The target was a HEPN domain protein from the unclassified Parcubacteria group, possibly one domain of a longer chain: MNPYQKQVDFFILEAKRHFKTAVSLYKGKHYDWSLFVGHLTLEKLLKAAVIVATNKPAPYIHNLQELAKRARLELSVQQIADLGEITTFNLAVRYEAEQYAFYKKCAAAYAKKWLRKIEKFKLWLEKNLSNP

The starting binder was a 120-residue nanobody, numbered sequentially and not by an antibody scheme: EVQLVESGGGLVQPGGSLRLSCTTSTSISNILLLGWYRQAPGKQRELVASISSGGGISYADSMKGRFTISRDNARNTVFLEMNNLTTEDTAVYYCNALTVDSGWNLHLYWGQGTQVTVSS

The site was mostly helical, with a few loop residues. The nanobody's CDR1 and CDR2 gathered around the target's His30 and Trp33, while CDR3 lay across its His18, Phe36, Val37 and Leu40 and reached its Lys44, His62 and Asn90. All structures and binding outcomes here were computed, and none was checked by experiment.

S52R, in CDR2, was predicted to bind worse than the starting design, which remained the current lead. The binder's Ser52 had rested against the target's Trp33, and a long, charged arginine may not have fitted there. The variant could not be placed reliably on the target, so its own contacts were unknown.

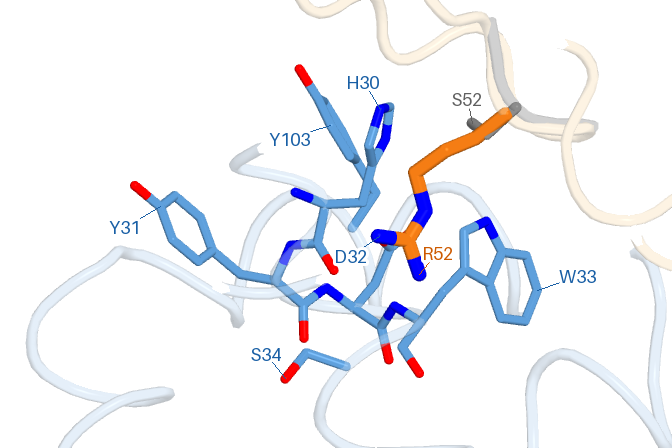
S52R laid onto the earlier pose near the target's His30, Asp32 and Trp33, with the old side chain gray, the new one orange and target residues blue. These views use one predicted model apiece and draw its polar contacts as dashes; the text follows the consensus of the predictions, so the two can differ.

L33N+L106Y was predicted to bind far worse and had no dependable bound structure. In CDR1, Leu33 had lain against the target's His30, and in CDR3, Leu106 had covered its His18, Val37 and Leu40. Asparagine is more polar than leucine and tyrosine is bulkier, so either could have disturbed a nonpolar contact.

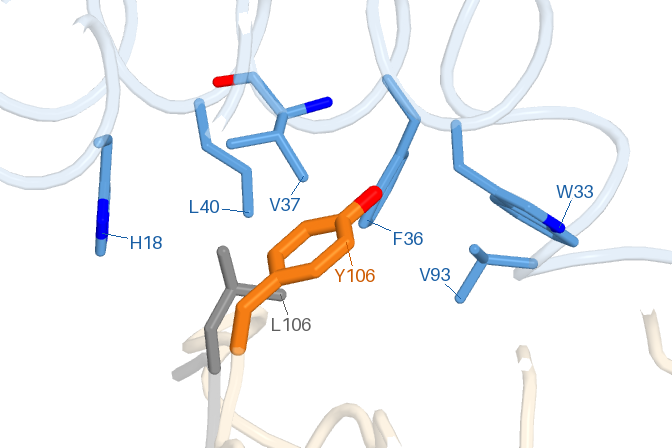
L106Y laid onto the earlier pose, with the target's His18, Phe36, Val37 and Leu40.

With S58G, predicted binding was worse. Ser58 of CDR2 had hydrogen-bonded to the backbone of the target's Gly28 and leaned on its His30. The variant's placement was uncertain, but glycine has no side chain to supply either contact and can also loosen the backbone.

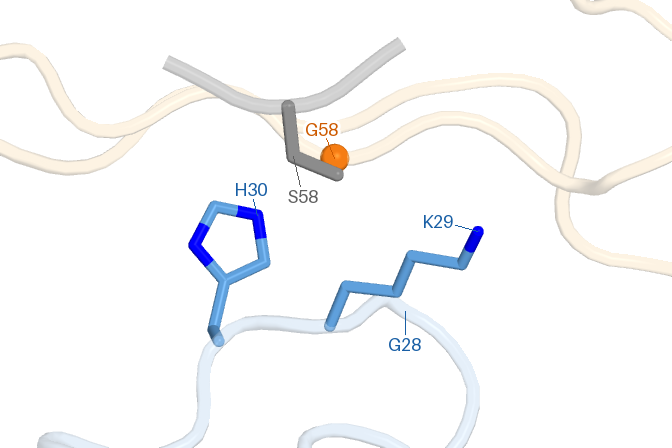
S58G beside the target's Gly28, Lys29 and His30.

S58L+L98F was also predicted to bind worse, with no trustworthy model of the complex. Leucine, like glycine, lacks the hydroxyl that Ser58 could offer the target's Gly28, suggesting that this bond mattered. However, the variant also enlarged CDR3's Leu98, which had only grazed the target's Leu25, so the cause was not isolated.

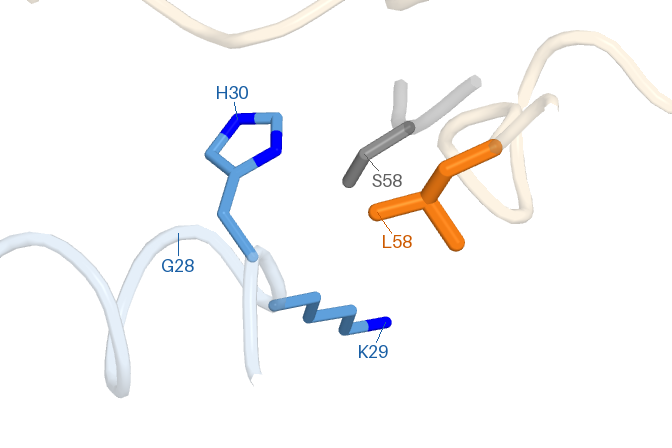
S58L beside the target's Gly28, Lys29 and His30.

S50R was predicted to bind worse as well. The small Ser50 of CDR2 had sat against the target's His30 and hydrogen-bonded to it. Arginine was perhaps too long for so close an approach, though no reliable structure emerged to show this.

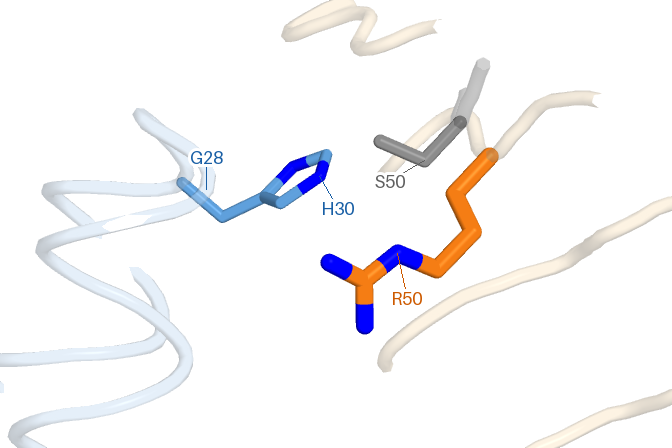
S50R near the target's Gly28 and His30.

For S50Q+S53H, predicted binding was about the same, and the current lead was kept. Gln50 lost the hydrogen bond to the target's His30 and merely brushed it, but the binder's Ser58 gained a bond to that histidine, possibly compensating. His53, like the serine before it, hardly reached the target's Trp33 and Gln99.

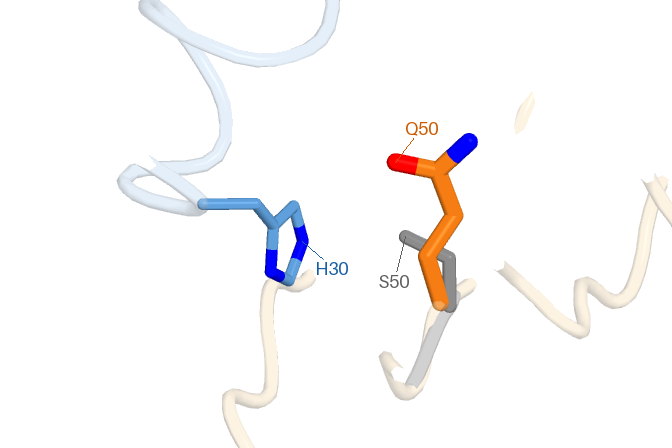
S50Q and the target's His30, with the old binder laid onto the new pose.

L33T+L106Y was predicted to bind far worse, and its position on the target was unresolved. It again replaced the leucines facing the target's His30 and its His18, Val37 and Leu40 patch. Tyr106 was common to both such variants, making crowding of the patch plausible, but both also put a smaller polar residue at binder position 33.

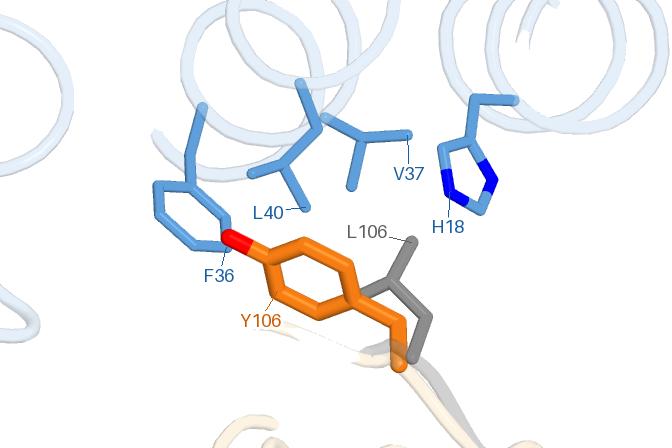
L106Y laid onto the earlier pose, facing the target's His18, Val37 and Leu40.

The pair L32P+S52F was predicted to bind worse. The binder's Leu32 and Ser52 had both been in contact with the target's Trp33. Proline could have distorted CDR1, and phenylalanine, like arginine earlier, could have been too large at position 52. Without a credible bound structure, both remained guesses.

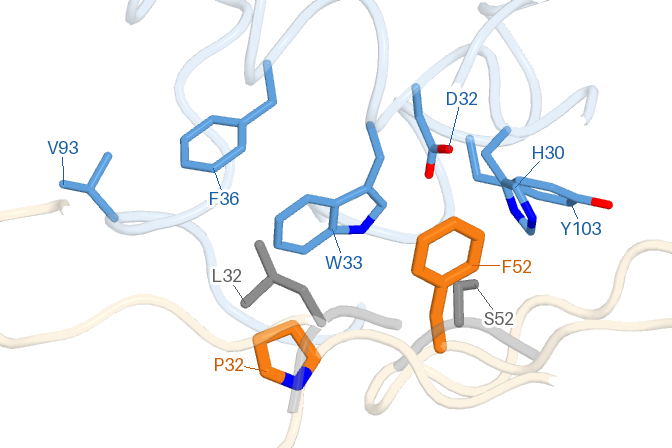
L32P+S52F around the target's Asp32, Trp33 and Phe36.

Predicted binding was worse for S53K+G54A, which could not be placed with confidence. These CDR2 residues had made only glancing contacts, Ser53 with the target's Trp33 and Gln99, and Gly54 with its Gln99 and Tyr100. Such light contacts did not explain the result.

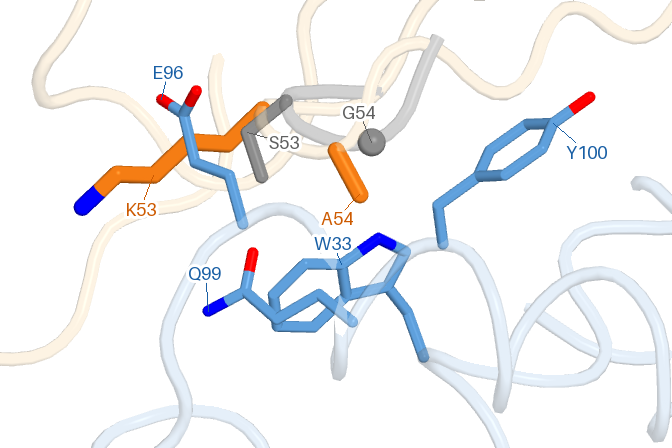
S53K+G54A near the target's Trp33, Glu96, Gln99 and Tyr100.

S53Y+L98F likewise was predicted to bind worse and gave no reliable complex. It put aromatic rings where the binder had skimmed the target, at Trp33 and Gln99 for Ser53 and at Leu25 for Leu98. Phe98 had now appeared in two weaker predictions, but never alone, so its share was unknown.

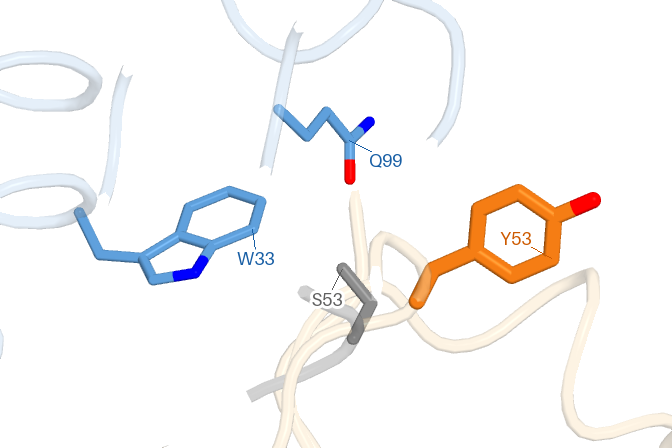
S53Y near the target's Trp33 and Gln99.

L32I was predicted to bind better and became the current lead. Isoleucine kept the leucine's contact with the target's Trp33, while the binder's Trp104, in CDR3, gained contact with the target's Ala92 and lost it with His39. Isoleucine is similarly hydrophobic but branches closer to the backbone, which may have seated CDR1 more snugly. The contacts alone gave no clear reason.

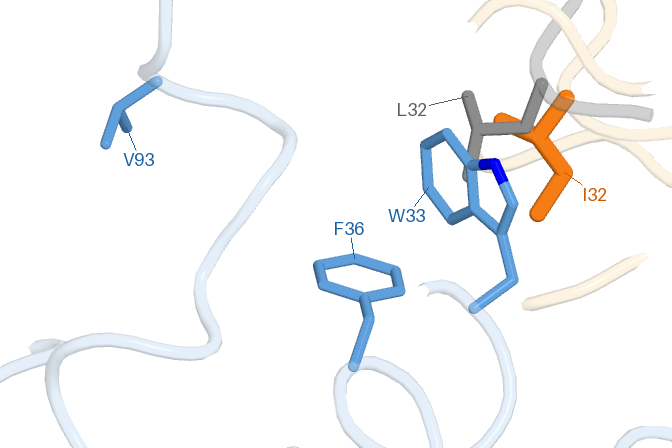
L32I with the target's Trp33, Phe36 and Val93.

G54S, added to that design, was predicted to bind far better and took over as the current lead. Gly54 had scarcely met the target's Trp33, whereas Ser54 hydrogen-bonded to its Asp32 and Trp33 and nestled against its Tyr103. A serine hydroxyl can both donate and accept hydrogen bonds while needing little room, which probably suited this tight, partly polar spot.

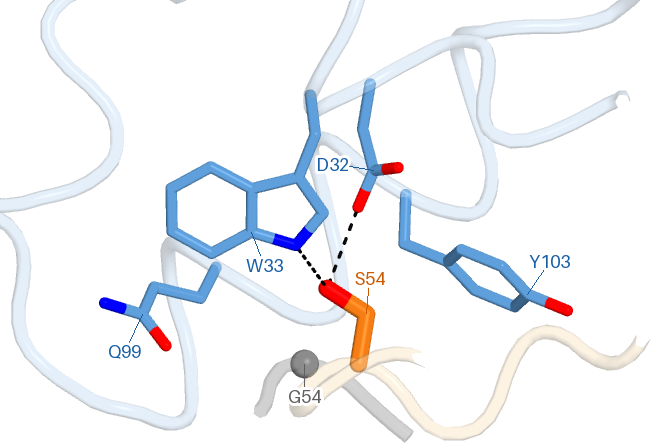
G54S among the target's Asp32, Trp33, Gln99 and Tyr103.

L34T+W104E was predicted to bind better still, and both substitutions were carried forward. In the preceding lead, Trp104 had spread over the target's His39, Leu40, His62, Asn90 and Val93. Glu104 stayed against Leu40 and His62 and formed hydrogen bonds to His62 and Asn90, so it may have matched these polar loop residues more closely.

The gain came despite a nearby like charge on the target's Glu43, and despite the binder's Leu33 and Leu106 losing contact with the target's Leu25 and Leu40, respectively. Binder position 34 had no persistent target contact as leucine or threonine, but it could have acted indirectly, so neither substitution could be credited alone.

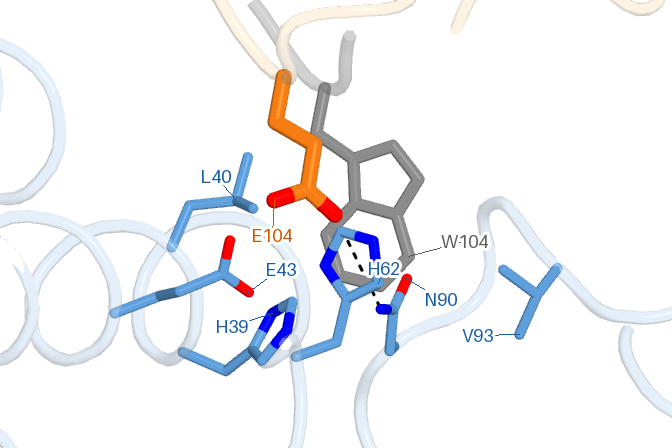
W104E with the target's Leu40, Glu43, His62 and Asn90.

S54Y was predicted to bind far worse than the current lead, and serine was retained. Tyr54 lay against the target's Asp32, Trp33 and Gln99 and hydrogen-bonded to Gln99, but it lost the serine's bonds to Asp32 and Trp33 and its contact with Tyr103. The ring apparently held the hydroxyl too far out to reach the original partners.

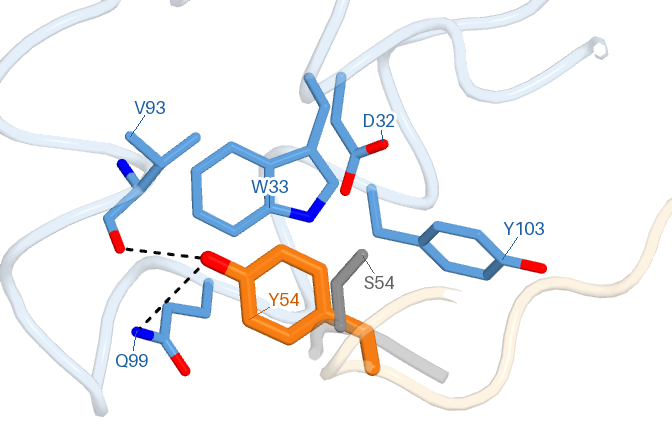
S54Y with the target's Asp32, Trp33, Gln99 and Tyr103.

With L98S, predicted binding was far worse, and the current lead stood. The binder's Leu98 had by now settled against the target's Leu25, whereas Ser98 made no lasting target contact. The binder's Ser50 and Ser58 gained packing against the target's His30, and its Glu104 formed a salt bridge with the target's Arg94, but these evidently did not offset the lost hydrophobic contact.

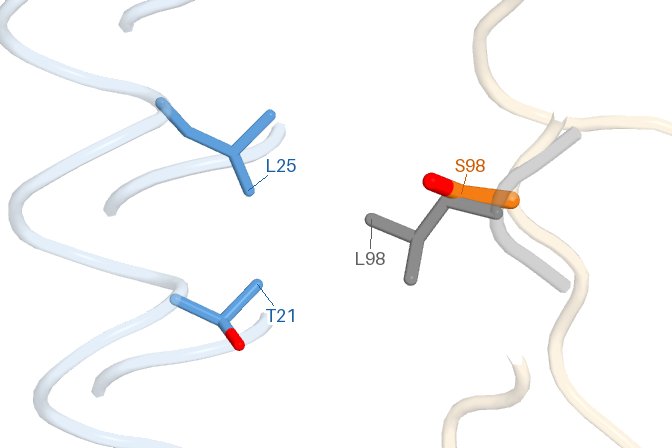
L98S opposite the target's Thr21 and Leu25.

The best design overall carried L32I+L34T+G54S+W104E. It had a confidently modelled interface and was predicted to bind far better than the start: EVQLVESGGGLVQPGGSLRLSCTTSTSISNIILTGWYRQAPGKQRELVASISSSGGISYADSMKGRFTISRDNARNTVFLEMNNLTTEDTAVYYCNALTVDSGENLHLYWGQGTQVTVSS

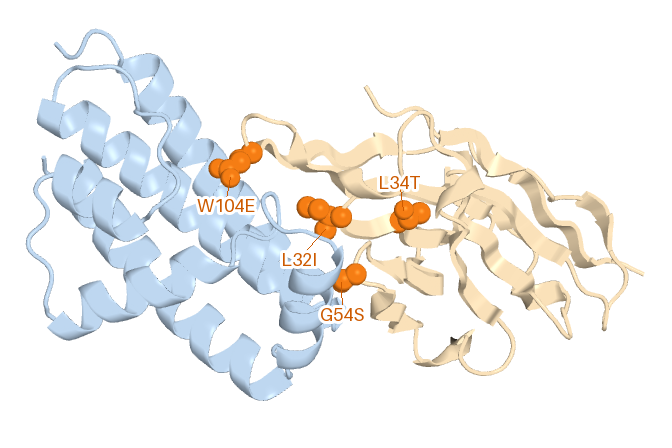
The whole final complex, with the target pale blue, the binder pale orange and the side chains that differ from the start as orange spheres.

For this target, the predictions favored aliphatic binder residues over its hydrophobic and aromatic surfaces: Ile32 on Trp33 and Phe36, Leu33 on His30, Leu98 on Leu25, Val100 on Phe36, and Leu106 on His18, Thr21 and Val37. Around these, they favored compact hydrogen-bonding groups, most clearly the binder's Ser54 against the target's Asp32 and Trp33, along with Ser58 at the Gly28 backbone and, less strictly, Ser50 at His30. In CDR3, Glu104, tested only with Thr34, suited the target's His62 and Asn90, while the unvaried Asn105 bonded to its Lys44.

The predictions argued against arginine at binder positions 50 and 52, tyrosine at 54, glycine at 58 and serine at 98. On evidence from paired substitutions only, they also discouraged proline at 32, phenylalanine at 52 or 98, and tyrosine at 106 combined with a polar residue at 33.